# Nanobody substitutions against a bacterial HIT family protein

Our target is a bacterial HIT family protein: MNDFYCEQVIPGKVKVEIIFETDEVMAFYHTDPFWEKHVVIISKAHIDSLSSYPNTAKLNFDFFEAIRLVTKMFEENYGGCRISSNIGSYQSSKHLHWYVHYGARLRAENGERIKM

Our starting nanobody, numbered sequentially, is: QVQLQESGGGLVQAGGSLRLSCAASGGTFSINSVGWFRQAPGKEREFVAASNWRFDFTYYADSVRGRFTISRDNAKNTVYLEMNSLKPEDTAVYYCAAREGSSFRVTRPSSYDFWGQGTQVTVSS

In silico complex, binder last:
Amino acid sequence: MNDFYCEQVIPGKVKVEIIFETDEVMAFYHTDPFWEKHVVIISKAHIDSLSSYPNTAKLNFDFFEAIRLVTKMFEENYGGCRISSNIGSYQSSKHLHWYVHYGARLRAENGERIKM
Amino acid sequence: QVQLQESGGGLVQAGGSLRLSCAASGGTFSINSVGWFRQAPGKEREFVAASNWRFDFTYYADSVRGRFTISRDNAKNTVYLEMNSLKPEDTAVYYCAAREGSSFRVTRPSSYDFWGQGTQVTVSS
């Protein structure tokens, strides 16, 4: 199973700048951002995507608090944001995440950097 | 430097209530980010509750959710922990802690920069 978050980020093998963390979720700046401002919010447990989401009260609360915090931060700092979650064939890593992002796209859909 | 002082601890019977206060002085409570932790004898310091009022965020440990409430009075530069339906397992020294900076690792004591001296809460059965 290809899960960069479980294998590298959560154990601390890759250093990330953490914004918010509880026992259930973690929010941090993307290390190779797709947009000028790009935050990732992940479950700490392995969950493939939103389509297999285990509707538990603690995870629900922690995810939406992280989303509220990060989106409020983006609105204050940049004036707004978009939020997305990749599912299935759109995922390069099979791990539930939310992207919160603002600004120009820096990487094409295939991951290659977009020329300026 | 910010200094924090807890008060309001004491002895209470199970099922009772207490309100703890955390008064800030010697700087600004400007980071708007305060956590409550507790430590029972022979145990590690554990997370109880935290709030960031700039971002309207509040988070509670599962063991206290629905029984404890964190709040603040901006005019008095004071944070409160209202504790209801107290149980003997809530017996501990309670600490308030404050964080400066942009990251907020809610449950980690190492994420907090300033700490009070603690106030004892004892819940008798």

Every structure and binding outcome here comes from prediction rather than experiment.

## 1. F57K and T107S

We begin with F57K in CDR2 and T107S in CDR3. F57 rests against target F20 and E65, while T107 only grazes target E21 and D23. Predicted binding is reduced relative to the starting design, our first template, and no reliable pose emerges. Losing the ring may matter, but we cannot separate the substitutions.

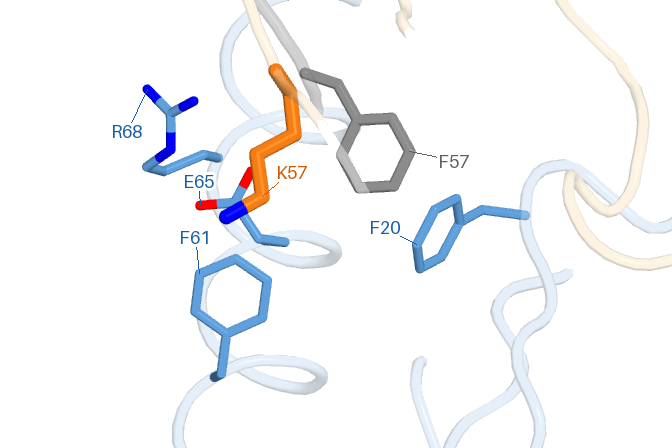
F57K is overlaid on the template's pose near target F20, F61, E65 and R68, with the old side chain gray, the new orange and the target blue. Throughout, dashed lines are the polar contacts of just the one model drawn; a bond that most other predictions lack is treated as absent in the text.

## 2. Y59M and V106D

In CDR2, Y59 contacts target T22, F61 and D62, hydrogen-bonding to the last. In CDR3, V106 touches target F20 and T22 and shares a backbone hydrogen bond with E21. The calculation disfavors Y59M with V106D, leaving the pose uncertain. Methionine lacks the hydroxyl, and aspartate brings negative charge near target E21, so either could be responsible.

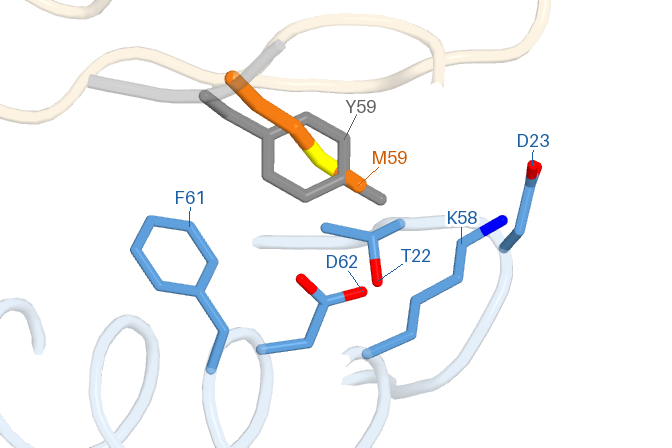
Y59M is shown with target T22, K58, F61 and D62.

## 3. Y59I

Now Y59I alone replaces that tyrosine beside target T22, F61 and D62. The predicted effect is negative, with no dependable placement. Hydrophobicity apparently isn't enough here, since isoleucine offers neither a flat ring nor a hydrogen bond.

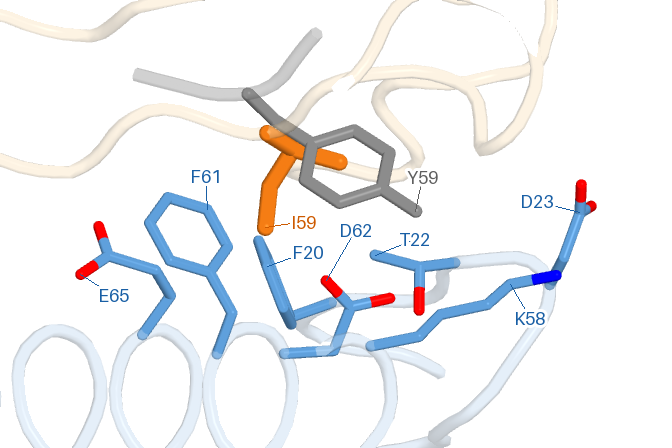
Y59I appears among target F20, T22, F61 and D62.

## 4. F55M and F104R

F55, in CDR2, lies against L69, K72 and M73 on a target helix. F104, in CDR3, makes a backbone hydrogen bond with target I19. With F55M and F104R, predicted binding is reduced and the model cannot settle on a pose. Two rings disappear together, so the cause stays open.

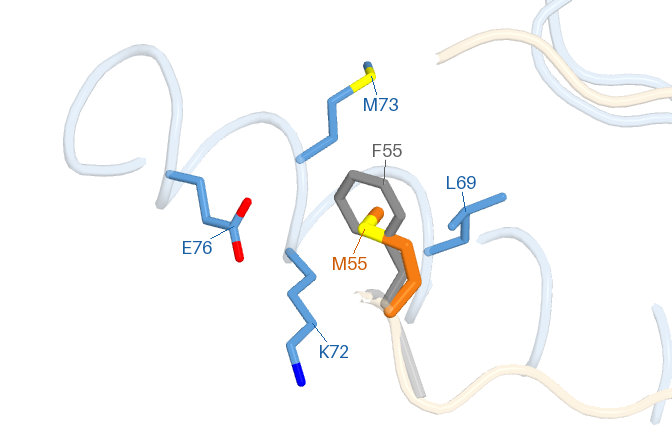
F55M is overlaid on the template's pose beside target L69, K72, M73 and E76.

## 5. W53L and F55Y

Staying in CDR2, we pair W53L with F55Y. W53 has no consistent target contact, while F55 covers target L69, K72 and M73. This variant is favored by the calculation and becomes the template.

L53 still makes no steady contact. Y55 touches target L69, M73 and E76 and hydrogen-bonds to N77 and, through a backbone interaction, K72. Binder F57 gains contact with target R68, although binder D56 loses its hydrogen bond there and binder D62 its packing against target K58. Tyrosine plausibly preserves the ring's fit while reaching a polar neighbor, but W53L may contribute too.

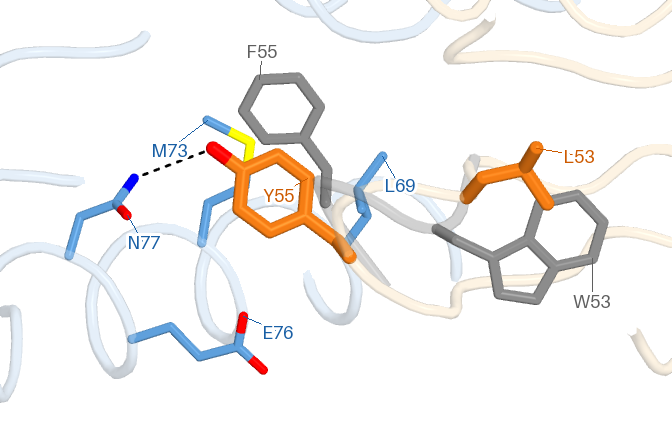
F55Y and W53L are shown with target L69, M73, E76 and N77, the old binder overlaid on the new pose.

## 6. V106R

V106 now sits against target F20, its backbone bonded to E21. With V106R, predicted binding is sharply reduced, and no trustworthy pose remains. Arginine might seem a partner for that glutamate, but a long, charged side chain probably fits poorly against the target's ring.

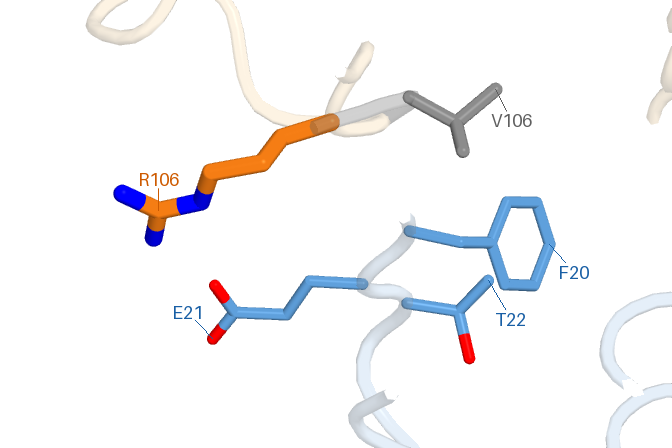
V106R is overlaid on the template's pose near target F20, E21 and T22.

## 7. F57L

F57L alters the residue lying across target E65, R68 and L69. The calculation disfavors it and cannot place the binder confidently. Charged residues have hydrocarbon stems, and a flat ring may cover those of E65 and R68 better than leucine does.

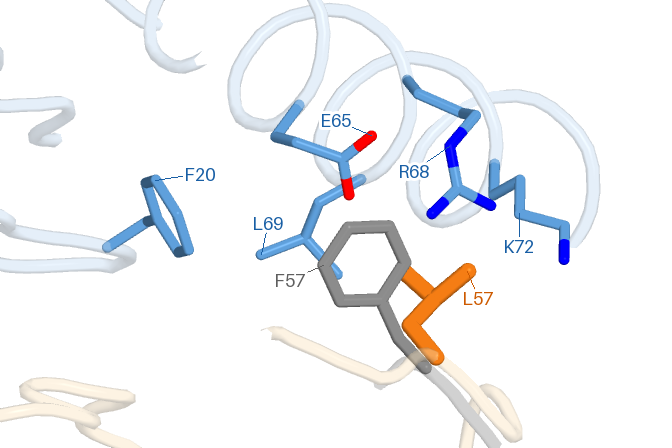
F57L is shown with target F20, E65, R68 and L69.

## 8. R105Y and S111A

Next come R105Y and S111A, both in CDR3. R105 touches target I18 and forms a salt bridge with E21, while S111 has no lasting contact. The predicted effect is positive, and we carry both forward.

Y105 meets target F20 and makes backbone hydrogen bonds with I19 and E21. Binder T107 also bonds to the E21 backbone, and A111 stays out of contact. In the framework, binder D62 regains its packing against target K58, though binder R65 brings a like charge close. Better pairing with the target strand may outweigh the lost salt bridge, but neither substitution is tested alone.

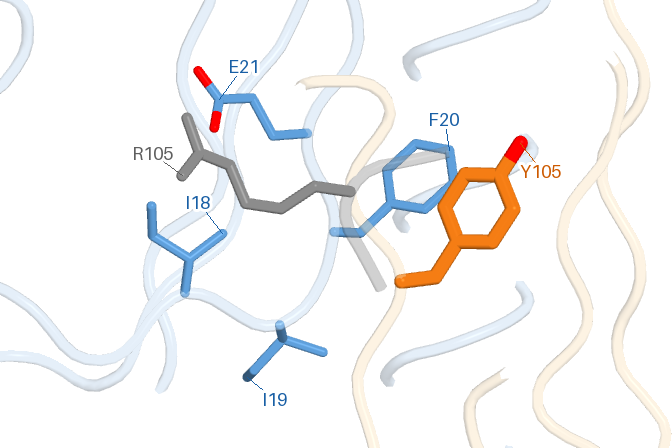
R105Y appears alongside target I18, I19, F20 and E21.

## 9. D56Y

D56, in CDR2, only brushes target K72. For D56Y, the predicted effect is strongly negative, with no convincing pose. So slight a contact doesn't explain this. Perhaps aspartate supports the loop's shape, or tyrosine is too bulky.

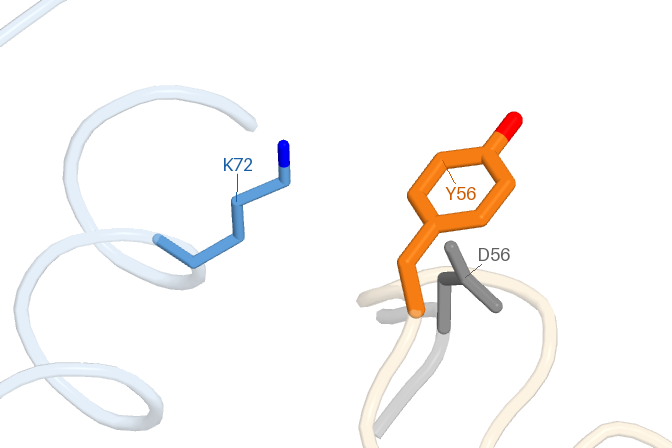
D56Y is shown beside target K72.

## 10. Y55A and F104I

Y55 contacts target L69, M73 and E76 and hydrogen-bonds to N77, while F104 leans on target I19. Together, Y55A and F104I are strongly disfavored by the calculation.

A55 merely skims target L69 and K72, and binder R54 loses a hydrogen bond to target N77. I104 touches target I19 and L69 and bonds to the I19 backbone. The uncovered helix is the likelier cause, though the pairing prevents a firm assignment.

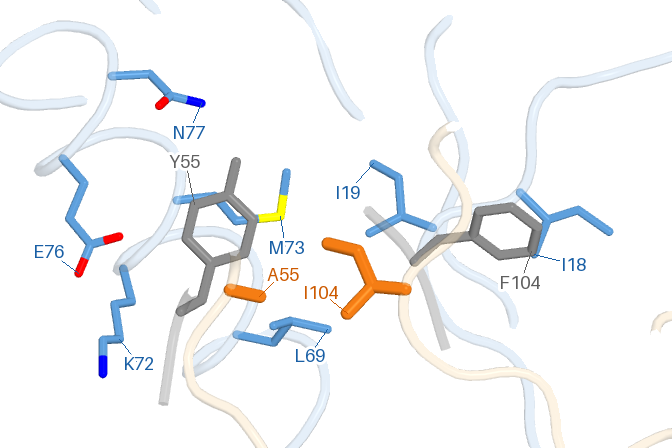
Y55A and F104I are shown with target I19, L69, K72, M73 and N77.

## 11. F57N

F57N replaces a ring that now spans target F20, E65, R68 and L69. Predicted binding is greatly reduced, and the pose is unresolved. A small polar amide presumably cannot cover that surface.

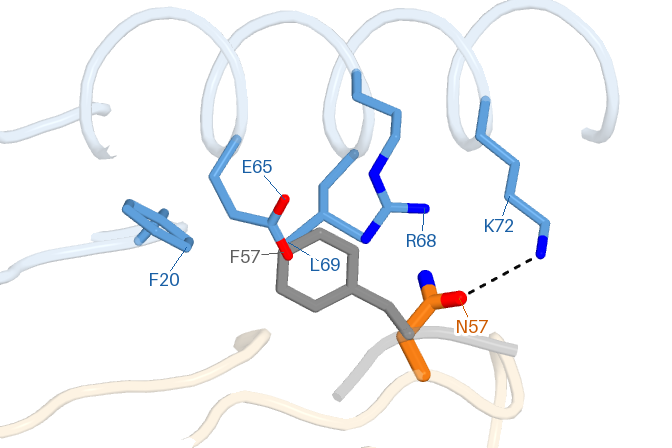
F57N appears near target F20, E65, R68 and L69.

## 12. F57Y

F57Y adds a hydroxyl to the same ring, against the same target residues. The predicted effect is negative.

Y57 keeps contact with target E65, R68 and L69 and hydrogen-bonds to E65, but no longer engages F20. Binder Y55 also loses target L69. The new bond may come at the expense of packing, even though binder R65 is no longer close to the like charge of target K58.

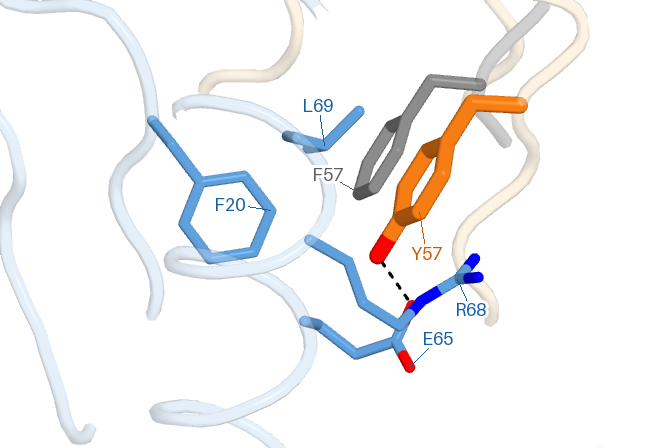
F57Y is shown with target F20, E65, R68 and L69.

## 13. V106P

In the current template, V106 rests against target E21. With V106P, predicted binding is improved, giving us a new template.

P106 sits against target F20. Binder S103 now touches target I18 and hydrogen-bonds to its backbone, and binder F104 gains a backbone bond with target E21. Some contacts go: binder R54 with target N77, binder F57 with target F20, and binder D62's packing with target K58. Compact and rigid, proline may hold CDR3 in a shape that suits the strand.

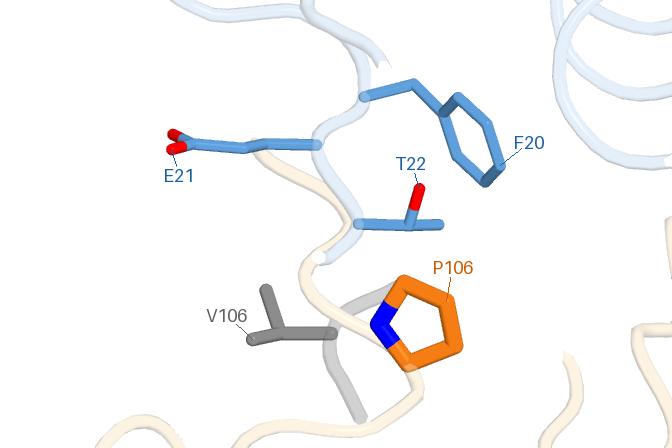
V106P is shown with target F20, E21 and T22, the old binder overlaid on the new pose.

## 14. T58Y and S103D

T58, in CDR2, scarcely reaches target E65, while S103, in CDR3, touches target I18 and bonds to its backbone. The calculation strongly disfavors T58Y with S103D and finds no reliable pose. Aspartate lacks serine's hydroxyl donor, but added bulk at 58 could also be responsible.

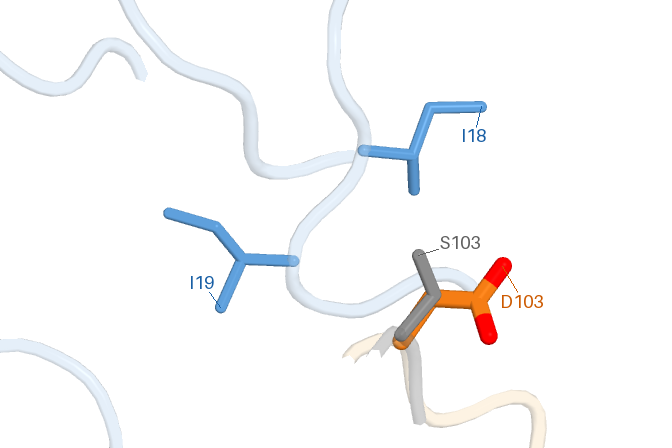
S103D appears beside target I18 and I19.

## 15. F57Y and S103G

Here F57Y accompanies S103G. F57 lies over target E65, R68 and L69, and S103 holds target I18. Predicted binding is reduced.

Y57 keeps those contacts and adds hydrogen bonds to target E65, including its backbone. G103 only grazes target I18 and I19, and binder Y55 loses its bond with target K72. Since F57Y was already disfavored alone, we cannot tell what glycine costs.

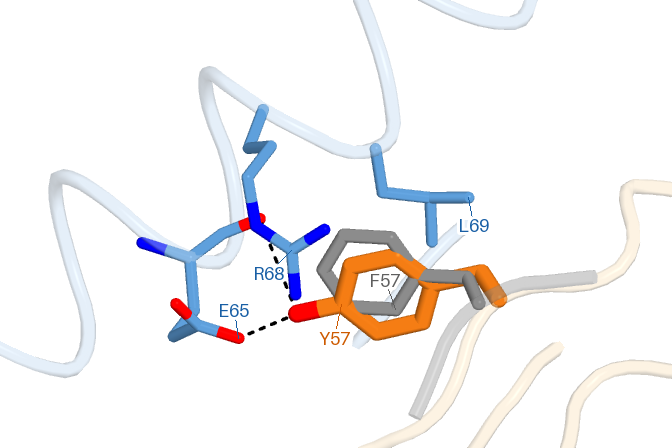
F57Y is shown against target E65, R68 and L69.

## 16. F57W and Y59D

F57 covers target E65, R68 and L69. Y59 contacts target F20, T22, F61, D62 and E65, hydrogen-bonding to K58 and D62. Combining F57W and Y59D has a strongly negative predicted effect, with no credible placement. Aspartate near the target's acidic residues could repel them, and tryptophan may be too large.

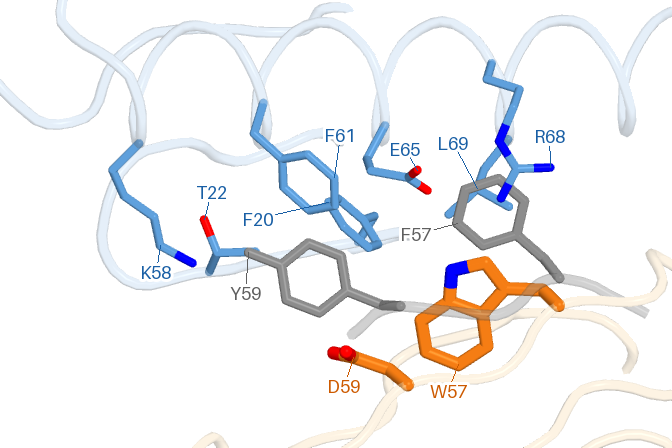
Y59D and F57W are shown with target F20, T22, F61, E65, R68 and L69.

## 17. F29S

F29, in CDR1, has no persistent target contact. With F29S, predicted binding is essentially unchanged, and we keep the template. Serine makes no steady contact either, consistent with a position outside the interface.

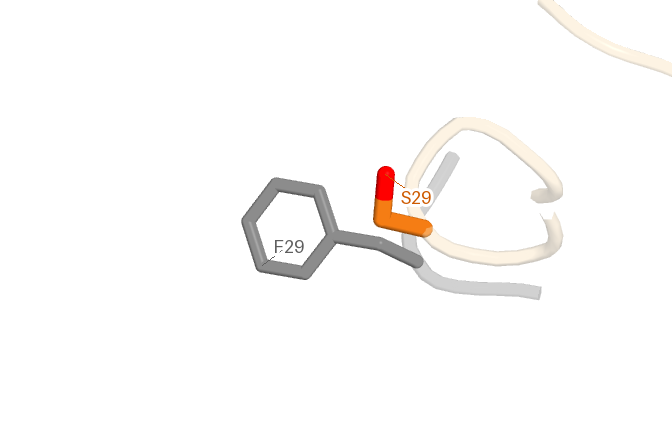
F29S is shown with no target residue close enough to draw.

## 18. Y59L and P106F

Y59L replaces the tyrosine spanning target F20, T22, F61, D62 and E65, and P106F replaces the proline against target F20. The pair is heavily disfavored by the calculation, and its pose is uncertain. Leucine sacrifices the ring and hydroxyl, while phenylalanine trades rigidity for bulk. Either or both could matter.

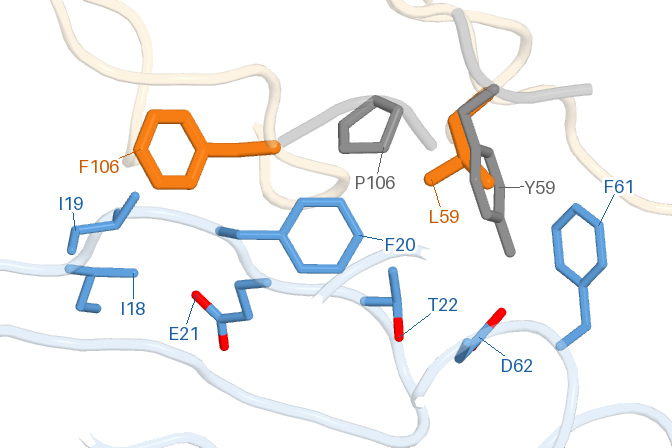
Y59L and P106F appear near target F20, E21, T22, F61 and D62.

## What this target wants

The best design is variant 13, carrying W53L, F55Y, R105Y, S111A and V106P: QVQLQESGGGLVQAGGSLRLSCAASGGTFSINSVGWFRQAPGKEREFVAASNLRYDFTYYADSVRGRFTISRDNAKNTVYLEMNSLKPEDTAVYYCAAREGSSFYPTRPSAYDFWGQGTQVTVSS

Its predicted binding is greatly improved over the start, although confidence in the interface is only moderate.

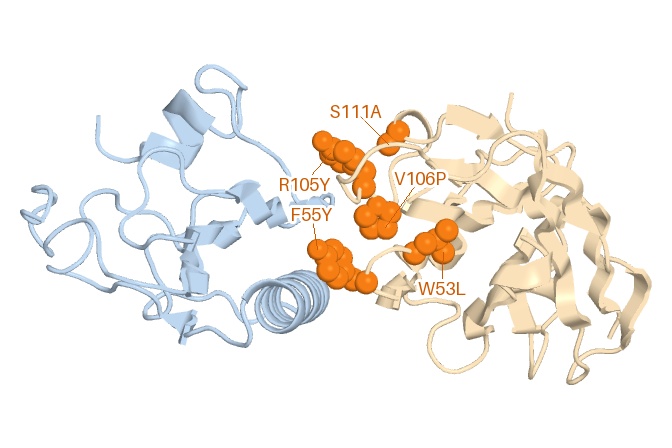
The final complex shows the target in pale blue and the binder in pale orange, with side chains that differ from the start as orange spheres.

Against the target's helical face, the predictions favor three CDR2 rings. Binder Y55 covers target L69 and M73 and reaches N77. Position 57 prefers phenylalanine across target E65, R68 and L69, even over tyrosine. Binder Y59 combines broad packing around target F61 with hydrogen bonds to K58 and D62, and every variant replacing it is disfavored.

Along target I18 to E21, the predictions favor a CDR3 that bonds to the backbone, through binder S103 and F104. Binder Y105 covers target I18 and E21, compact P106 meets target F20, and binder R108 keeps a salt bridge with target E21 despite nearby K44. Support for the particular side chains at 55, 103, 104 and 105 comes only from paired substitutions.

The calculations argue against removing the CDR2 rings, putting tyrosine at 56, or bringing charge or bulk to 106. Across these variants, they tend to favor close packing and backbone pairing over an extra side-chain hydrogen bond or charge.